# Fitting a minibinder to the helices of FliS

How does a small protein hold a surface where greasy methionines and phenylalanines lie beside acidic side chains? It has to cover the hydrocarbon without stranding the charges away from water. That was the problem posed by the flagellar protein FliS from Cohaesibacter.

The target sequence: MNPVLNQAIGAYRTATKTVAPTKAVALLLDEVLNSLILTSYYLRGKEFEKAFNRVVHASKILSGLRQNVNLDVDQEMGQQFIDMYSQNIFALHNAYGRPDSLERFSEIAKGLVDFRNSWAEIAGLPLRNIDMVLEEILSQKDVETSPAADRMVG

The starting minibinder: LARLIAIVAIIILSALAHNPDFRRYRGELEEKVQRLKEAKGDQKKVIETMQEGLEIAEKVNAGPSMRAIIALLKFLRKLLAANYAEDQANN

Modelled complex:
Amino acid sequence: MNPVLNQAIGAYRTATKTVAPTKAVALLLDEVLNSLILTSYYLRGKEFEKAFNRVVHASKILSGLRQNVNLDVDQEMGQQFIDMYSQNIFALHNAYGRPDSLERFSEIAKGLVDFRNSWAEIAGLPLRNIDMVLEEILSQKDVETSPAADRMVG
Amino acid sequence: LARLIAIVAIIILSALAHNPDFRRYRGELEEKVQRLKEAKGDQKKVIETMQEGLEIAEKVNAGPSMRAIIALLKFLRKLLAANYAEDQANN
Repeated sequence: MNPVLNQAIGAYRTATKTVAPTKAVALLLDEVLNSLILTSYYLRGKEFEKAFNRVVHASKILSGLRQNVNLDVDQEMGQQFIDMYSQNIFALHNAYGRPDSLERFSEIAKGLVDFRNSWAEIAGLPLRNIDMVLEEILSQKDVETSPAADRMVG
Repeated sequence: LARLIAIVAIIILSALAHNPDFRRYRGELEEKVQRLKEAKGDQKKVIETMQEGLEIAEKVNAGPSMRAIIALLKFLRKLLAANYAEDQANN
């Protein structure tokens, strides 16, 4: 075990005492980003119920992260996290169903990738490439057939 | 501690430097990134460089995710500063 790394993890955990551990925060933010990618995928395939369910899923994760911010650690930082989560939740719901929804989702994702990467470095998780995430949200590639084929007999 | 906080500070300040809202300050932010890389874990240099980066960041009305990242950077500087003061007291 690297003692320097262990101390730094402890410092980040102190900053998020009532929030899930640093790794859990980064993984939950990954799930938000992946849900936005799936929203875009389902919208392009005209699977509107599935797209909506992915937006709701992302919103629920952000709400849970917001609920677990511990203001006692640092009130100024904690309030900024709460405000950030609240504004992103609002932006998600405001973006869905609009003609420019994919651009709006990509702007939300742009900020969240940077925030996620701050946590991921401490947790020993790889950084995500912001351009790749944005490309996946804005992609026009056809993706609708692979999973159904995988379930057939061989 | 100082080396890990410096790495996170490098990530944060680099993200600010490449954000369009900070375009006017990109050169200054990259200078702070370079100074963090050169600090090699020197706690005092890391703390001072982080403060200079924060002063630049406060000049821009950034979006909510950037403001949260700036708040995290500010907290990490306070944490490192407290640790540095404790180390000085134990001498």

All structures and binding effects here came from a prediction model, with nothing measured at the bench. In each round, a script made replacements in the best design so far, which we'll call the baseline.

## The two contact helices

Round one was Ile7Val + Ser65Asp. Ile7, on binder helix 1, rested against target Glu121, while Ser65, on helix 4, hydrogen-bonded to target Asn88 and touched Gly111. Per the model, the pair probably impaired recognition severely. No reliable binding position emerged, perhaps because a carboxylate was costly to bury at position 65.

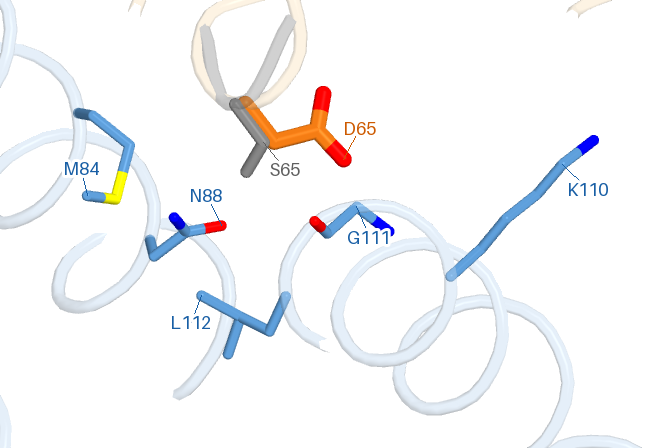
Ser65Asp overlaid on the earlier pose near target Asn88 and Gly111, with the old side chain gray, the new orange and the target blue. Dashes in these pictures mark polar contacts in a single prediction; the description keeps to bonds found in a majority of the models.

Next came Met66Arg + Lys78Leu. The methionine had touched target Asp114, and the lysine had formed a salt bridge with target Asp74. In silico, affinity fell far below the baseline. The complex was uncertain, and losing the charge pair may have contributed.

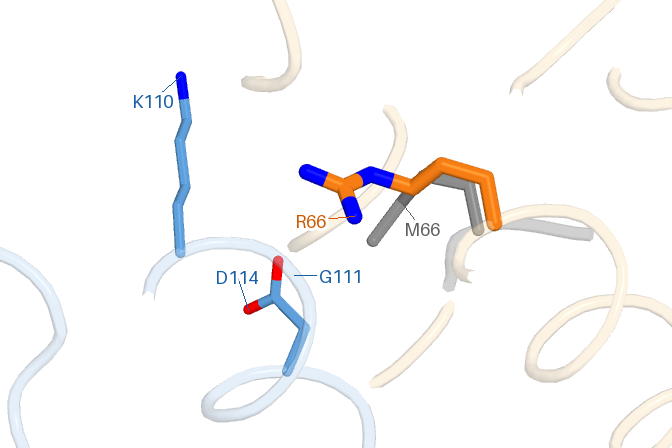
Met66Arg overlaid on the earlier pose near target Lys110 and Asp114.

Round three tried Ile11Lys + Pro64Val, where isoleucine had met target Glu121 and Leu127, and proline Met84 and Gln87. Here's what that did: it lowered predicted affinity. The model could not place the binder confidently, possibly because two nonpolar contacts were disturbed.

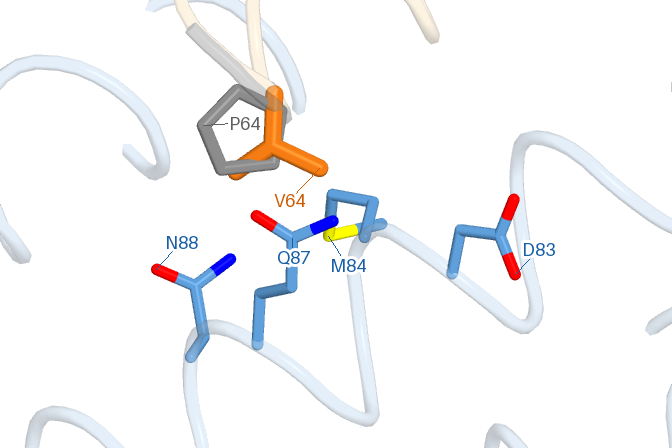
Pro64Val beside target Met84 and Gln87.

Ile11Thr + Phe75Pro changed that same isoleucine, plus a ring lying against target Ala15, Val73, Asp74 and Met77. The modelled grip was far looser, with no settled pose. Proline lacks a backbone hydrogen-bond donor, so it may have disrupted helix 4.

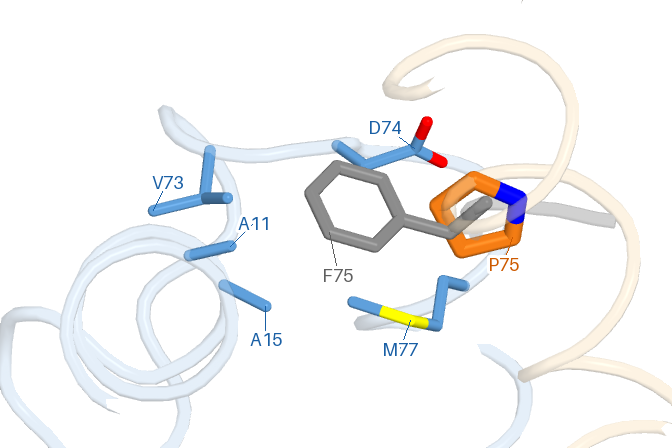
Phe75Pro overlaid on the earlier pose near target Val73 and Met77.

## The early turns of helix 4

Round five, Pro64Val + Ala71Gln, revisited the proline beside target Met84 and Gln87 and changed an alanine facing Met77 and Gln80. Per the model, recognition probably suffered greatly. There was no dependable pose to inspect, but glutamine may have needed more room than alanine left.

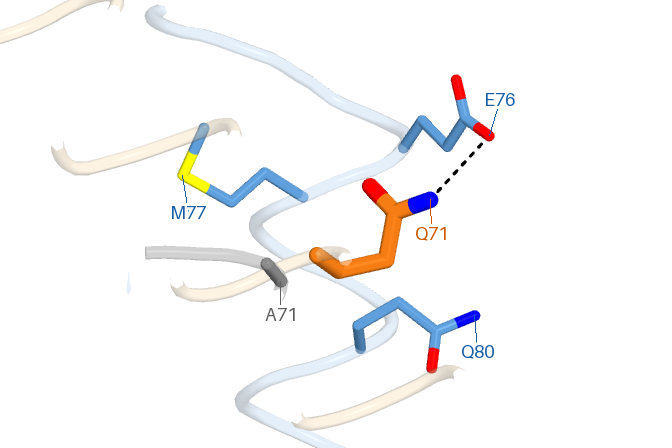
Ala71Gln beside target Met77 and Gln80.

Round six brought Ser65Asn + Ile69Leu. Serine had contacted target Asn88 and Gly111, and isoleucine Asp114 and Phe115. Computed affinity improved greatly, and this became the baseline. Both new residues kept the old partners. Elsewhere, binder Leu4 reached target Glu121, binder Val8 reached target Ser118, binder Arg67 moved its hydrogen bond from target Gln87 to Gln80, and binder Met66 left target Asp114. The altered shapes plausibly seated both helices better, though neither replacement could take sole credit.

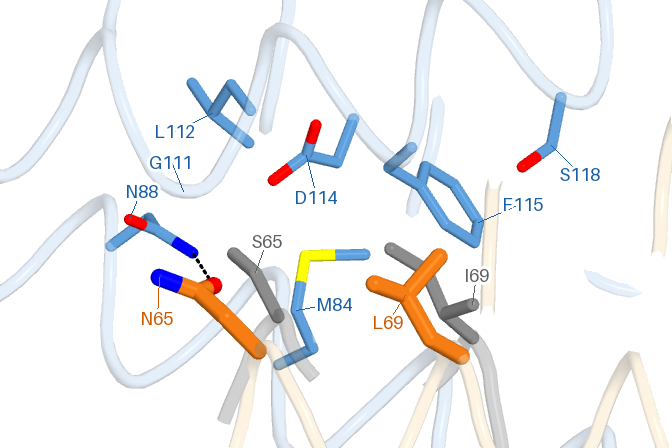
Ser65Asn + Ile69Leu among target Asn88, Gly111, Asp114 and Phe115.

## The amino terminus and the later turns of helix 4

Leu1Phe + Lys78Glu changed a loop residue with no steady partner and the lysine paired with target Asp74. Here's what the model predicted: much lower affinity. The binder's placement became doubtful, and repulsion between the new glutamate and that aspartate was a likely factor.

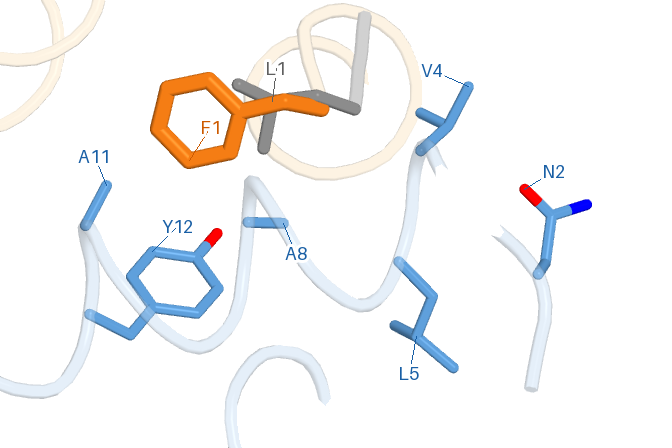
Leu1Phe near target Leu5, Ala8 and Tyr12.

Round eight was Leu72Phe + Phe75Tyr. Leucine had touched target Phe81, and phenylalanine Ala8, Val73, Asp74 and Met77. The predicted grip was about as tight as before, so the baseline stayed. In a shifted pose, binder Phe72 added target Thr16, Met77 and Trp119, while binder Tyr75 traded target Ala8 for Ala15. Helix 1 both gained and lost contacts, so the changes may have cancelled out.

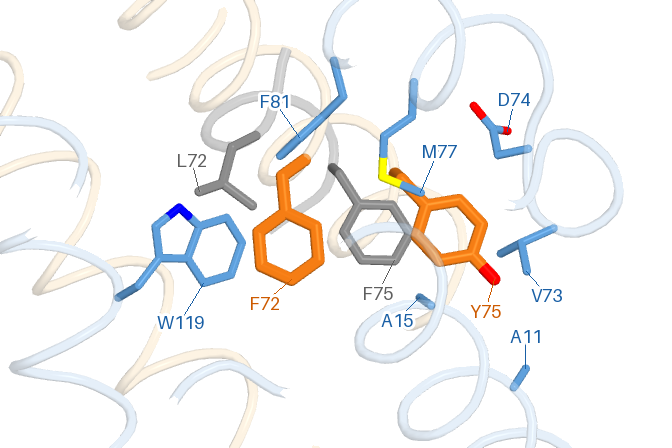
Leu72Phe + Phe75Tyr among target Val73, Met77, Phe81 and Trp119.

In Ile11Val + Leu79Tyr, the isoleucine had touched target Asn117, Glu121 and Leu127, and the leucine target Ala8. Per the model, these replacements probably impaired recognition. Valine retained only Glu121, tyrosine found no steady partner, and binder Leu4 and Val8 each lost a contact. Thinner packing was the likely cost.

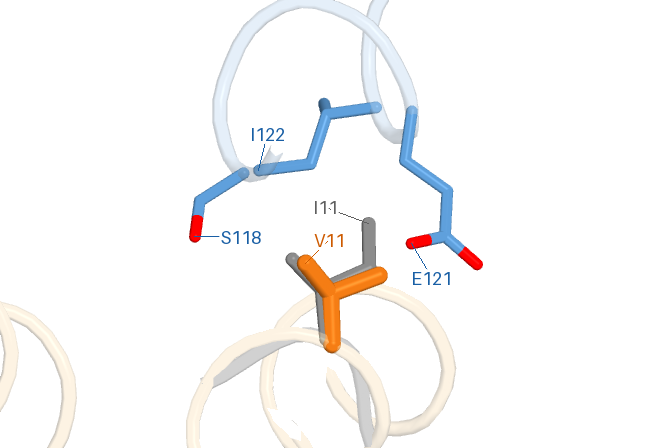
Ile11Val near target Glu121, with the old binder overlaid on the new pose.

## The face opposite target Phe81 and Phe115

Round ten tried Pro64Asn + Ala68Leu. Proline had leaned on target Met84 and Gln87, and alanine sat among Phe81, Met84 and Phe115. In silico, affinity declined steeply. No trustworthy pose remained, and leucine may have overfilled that hydrophobic space.

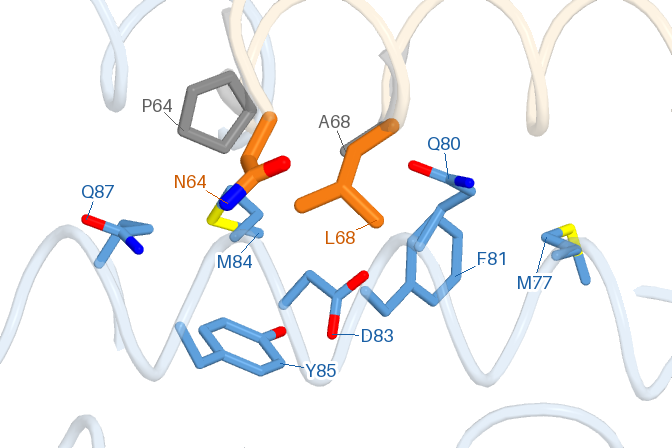
Pro64Asn + Ala68Leu overlaid on the earlier pose near target Phe81, Met84 and Gln87.

Leu69Ala + Ala71Ile shrank the residue against target Asp114 and Phe115 and enlarged the one against Met77 and Gln80. What did that do? It sharply lowered predicted affinity. The arrangement was unresolved, but a cavity at one position or crowding at the other could explain it.

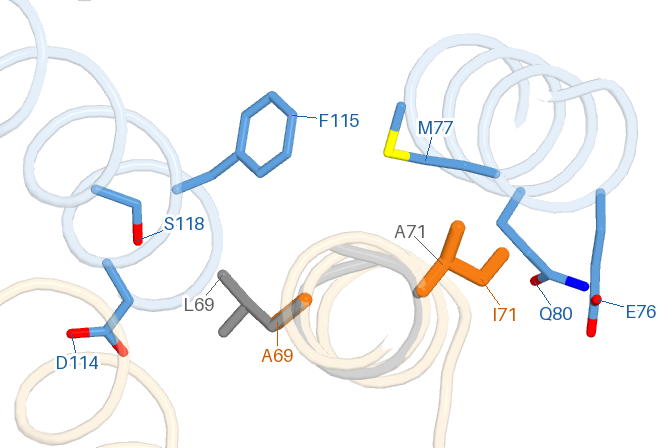
Leu69Ala + Ala71Ile overlaid on the earlier pose near target Met77, Gln80 and Phe115.

## Helix 1 and the acidic edge

Round twelve was Ile7Arg + His18Arg. Isoleucine had touched target Glu121, while histidine had no regular partner. The modelled grip was tighter, and both replacements were carried forward. Binder Arg7 formed a salt bridge with target Glu121, Arg18 formed another with target Asp114, and Ile11 added target Ser118. Complementary charge probably helped, though the two bridges were not tested separately.

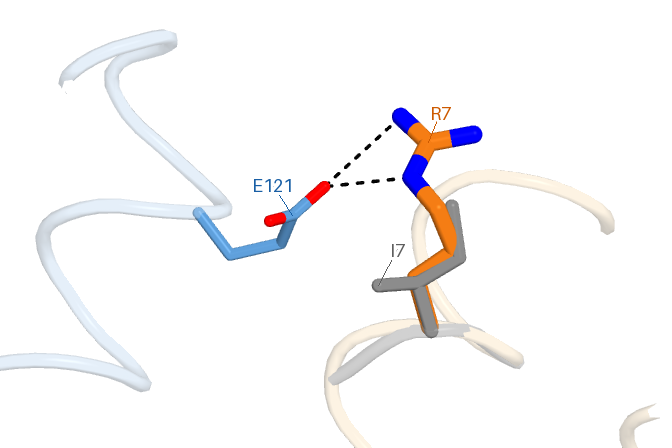
Ile7Arg beside target Glu121.

Arg7Lys + Ala68Leu then changed the arginine paired with target Glu121 and the alanine among Phe81, Met84 and Phe115. Per the model, recognition was probably much impaired. No convincing complex formed. Since lysine preserved the charge, suspicion fell on binder Leu68, now present in two large declines.

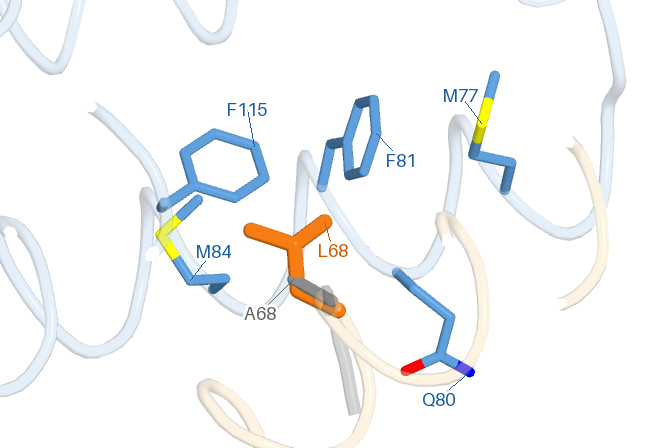
Ala68Leu overlaid on the earlier pose near target Phe81, Met84 and Phe115.

Ala15His + Arg18Thr altered two neighbours of target Asp114, one packed against it and one paired with its charge. In silico, affinity dropped far below the baseline. With the pose uncertain, crowding by histidine and loss of the salt bridge were both plausible causes.

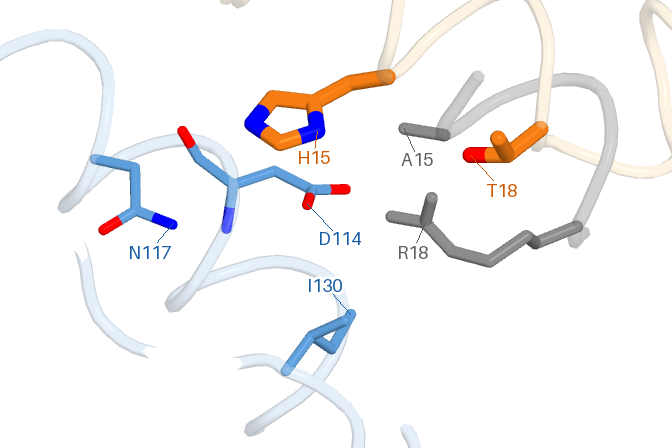
Ala15His + Arg18Thr near target Asp114, Asn117 and Ile130.

Round fifteen, Arg7Ser + Glu86Ser, replaced the arginine bridging to target Glu121 and a helix 4 glutamate without steady target contacts. Here's what it did: it raised predicted affinity, giving a new baseline. Binder Ser7 hydrogen-bonded to Glu121, Val8 gained target Ile122, and Ser86 had no steady partner. A short polar group evidently could stand in for the bridge, although removing negative charge at position 86 might also have helped.

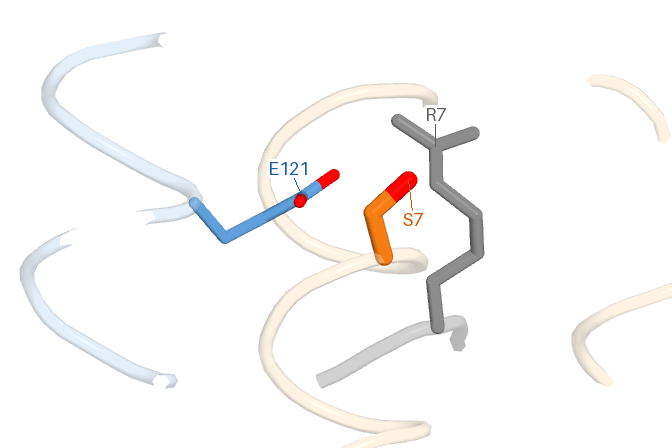
Arg7Ser beside target Glu121.

## Mid-helix contacts and the tail of helix 4

In Ile11Phe + Phe75Ile, the isoleucine had spanned target Asn117, Ser118, Glu121 and Leu127, and the ring Val73, Asp74 and Met77. The expected grip was far looser. Binder Phe11 gained target Asp114 but lost Glu121 and Leu127, while binder Ile75 touched just target Met77 and Phe81. New contacts appeared elsewhere, suggesting that fit mattered more than simply touching.

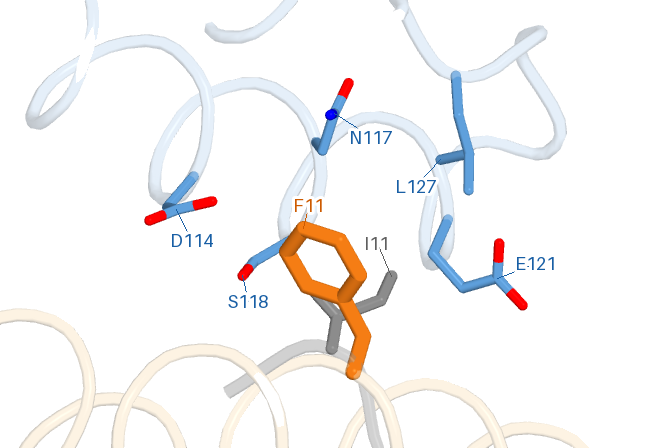
Ile11Phe among target Asp114, Ser118, Glu121 and Leu127.

Leu79Ile + Asn83Glu changed two binder residues lacking steady target contacts in this baseline. Per the model, recognition probably remained about the same, and the baseline was kept. Neither new side chain engaged FliS consistently, which likely explained the indifference.

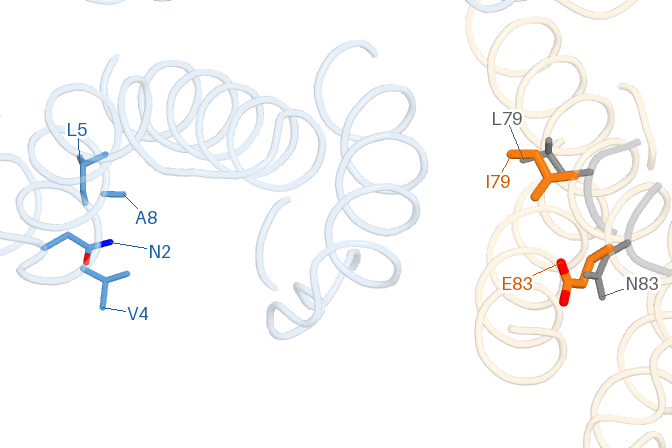
Leu79Ile + Asn83Glu with target Val4, Leu5 and Ala8.

## The whole interface

The best design came from round fifteen and carried Ile7Ser + His18Arg + Ser65Asn + Ile69Leu + Glu86Ser. It ranked far above the start, with a confidently predicted interface.

Its sequence: LARLIASVAIIILSALARNPDFRRYRGELEEKVQRLKEAKGDQKKVIETMQEGLEIAEKVNAGPNMRALIALLKFLRKLLAANYASDQANN

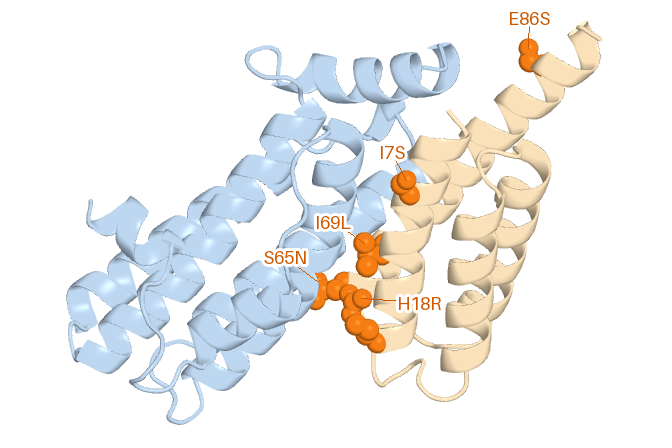
The final complex, with the target pale blue, the binder pale orange and side chains differing from the start as orange spheres.

So what did FliS want? Replacements came in pairs, so individual preferences remained inferences. On binder helix 4, the predictions favored a neutral hydrogen-bonding residue at 65 for target Asn88, small alanines at 68 and 71, and leucine at 69 against target Phe115. Further along, they favored a large hydrophobic residue at 72, an aromatic ring at 75 and lysine at 78 opposite target Asp74.

On helix 1, they favored a polar partner for target Glu121 at 7, isoleucine at 11, and alanine at 15 with arginine at 18 beside target Asp114. They argued against acids at binder positions 65 and 78, bulk at 15, 68 and 71, and proline in the middle of helix 4.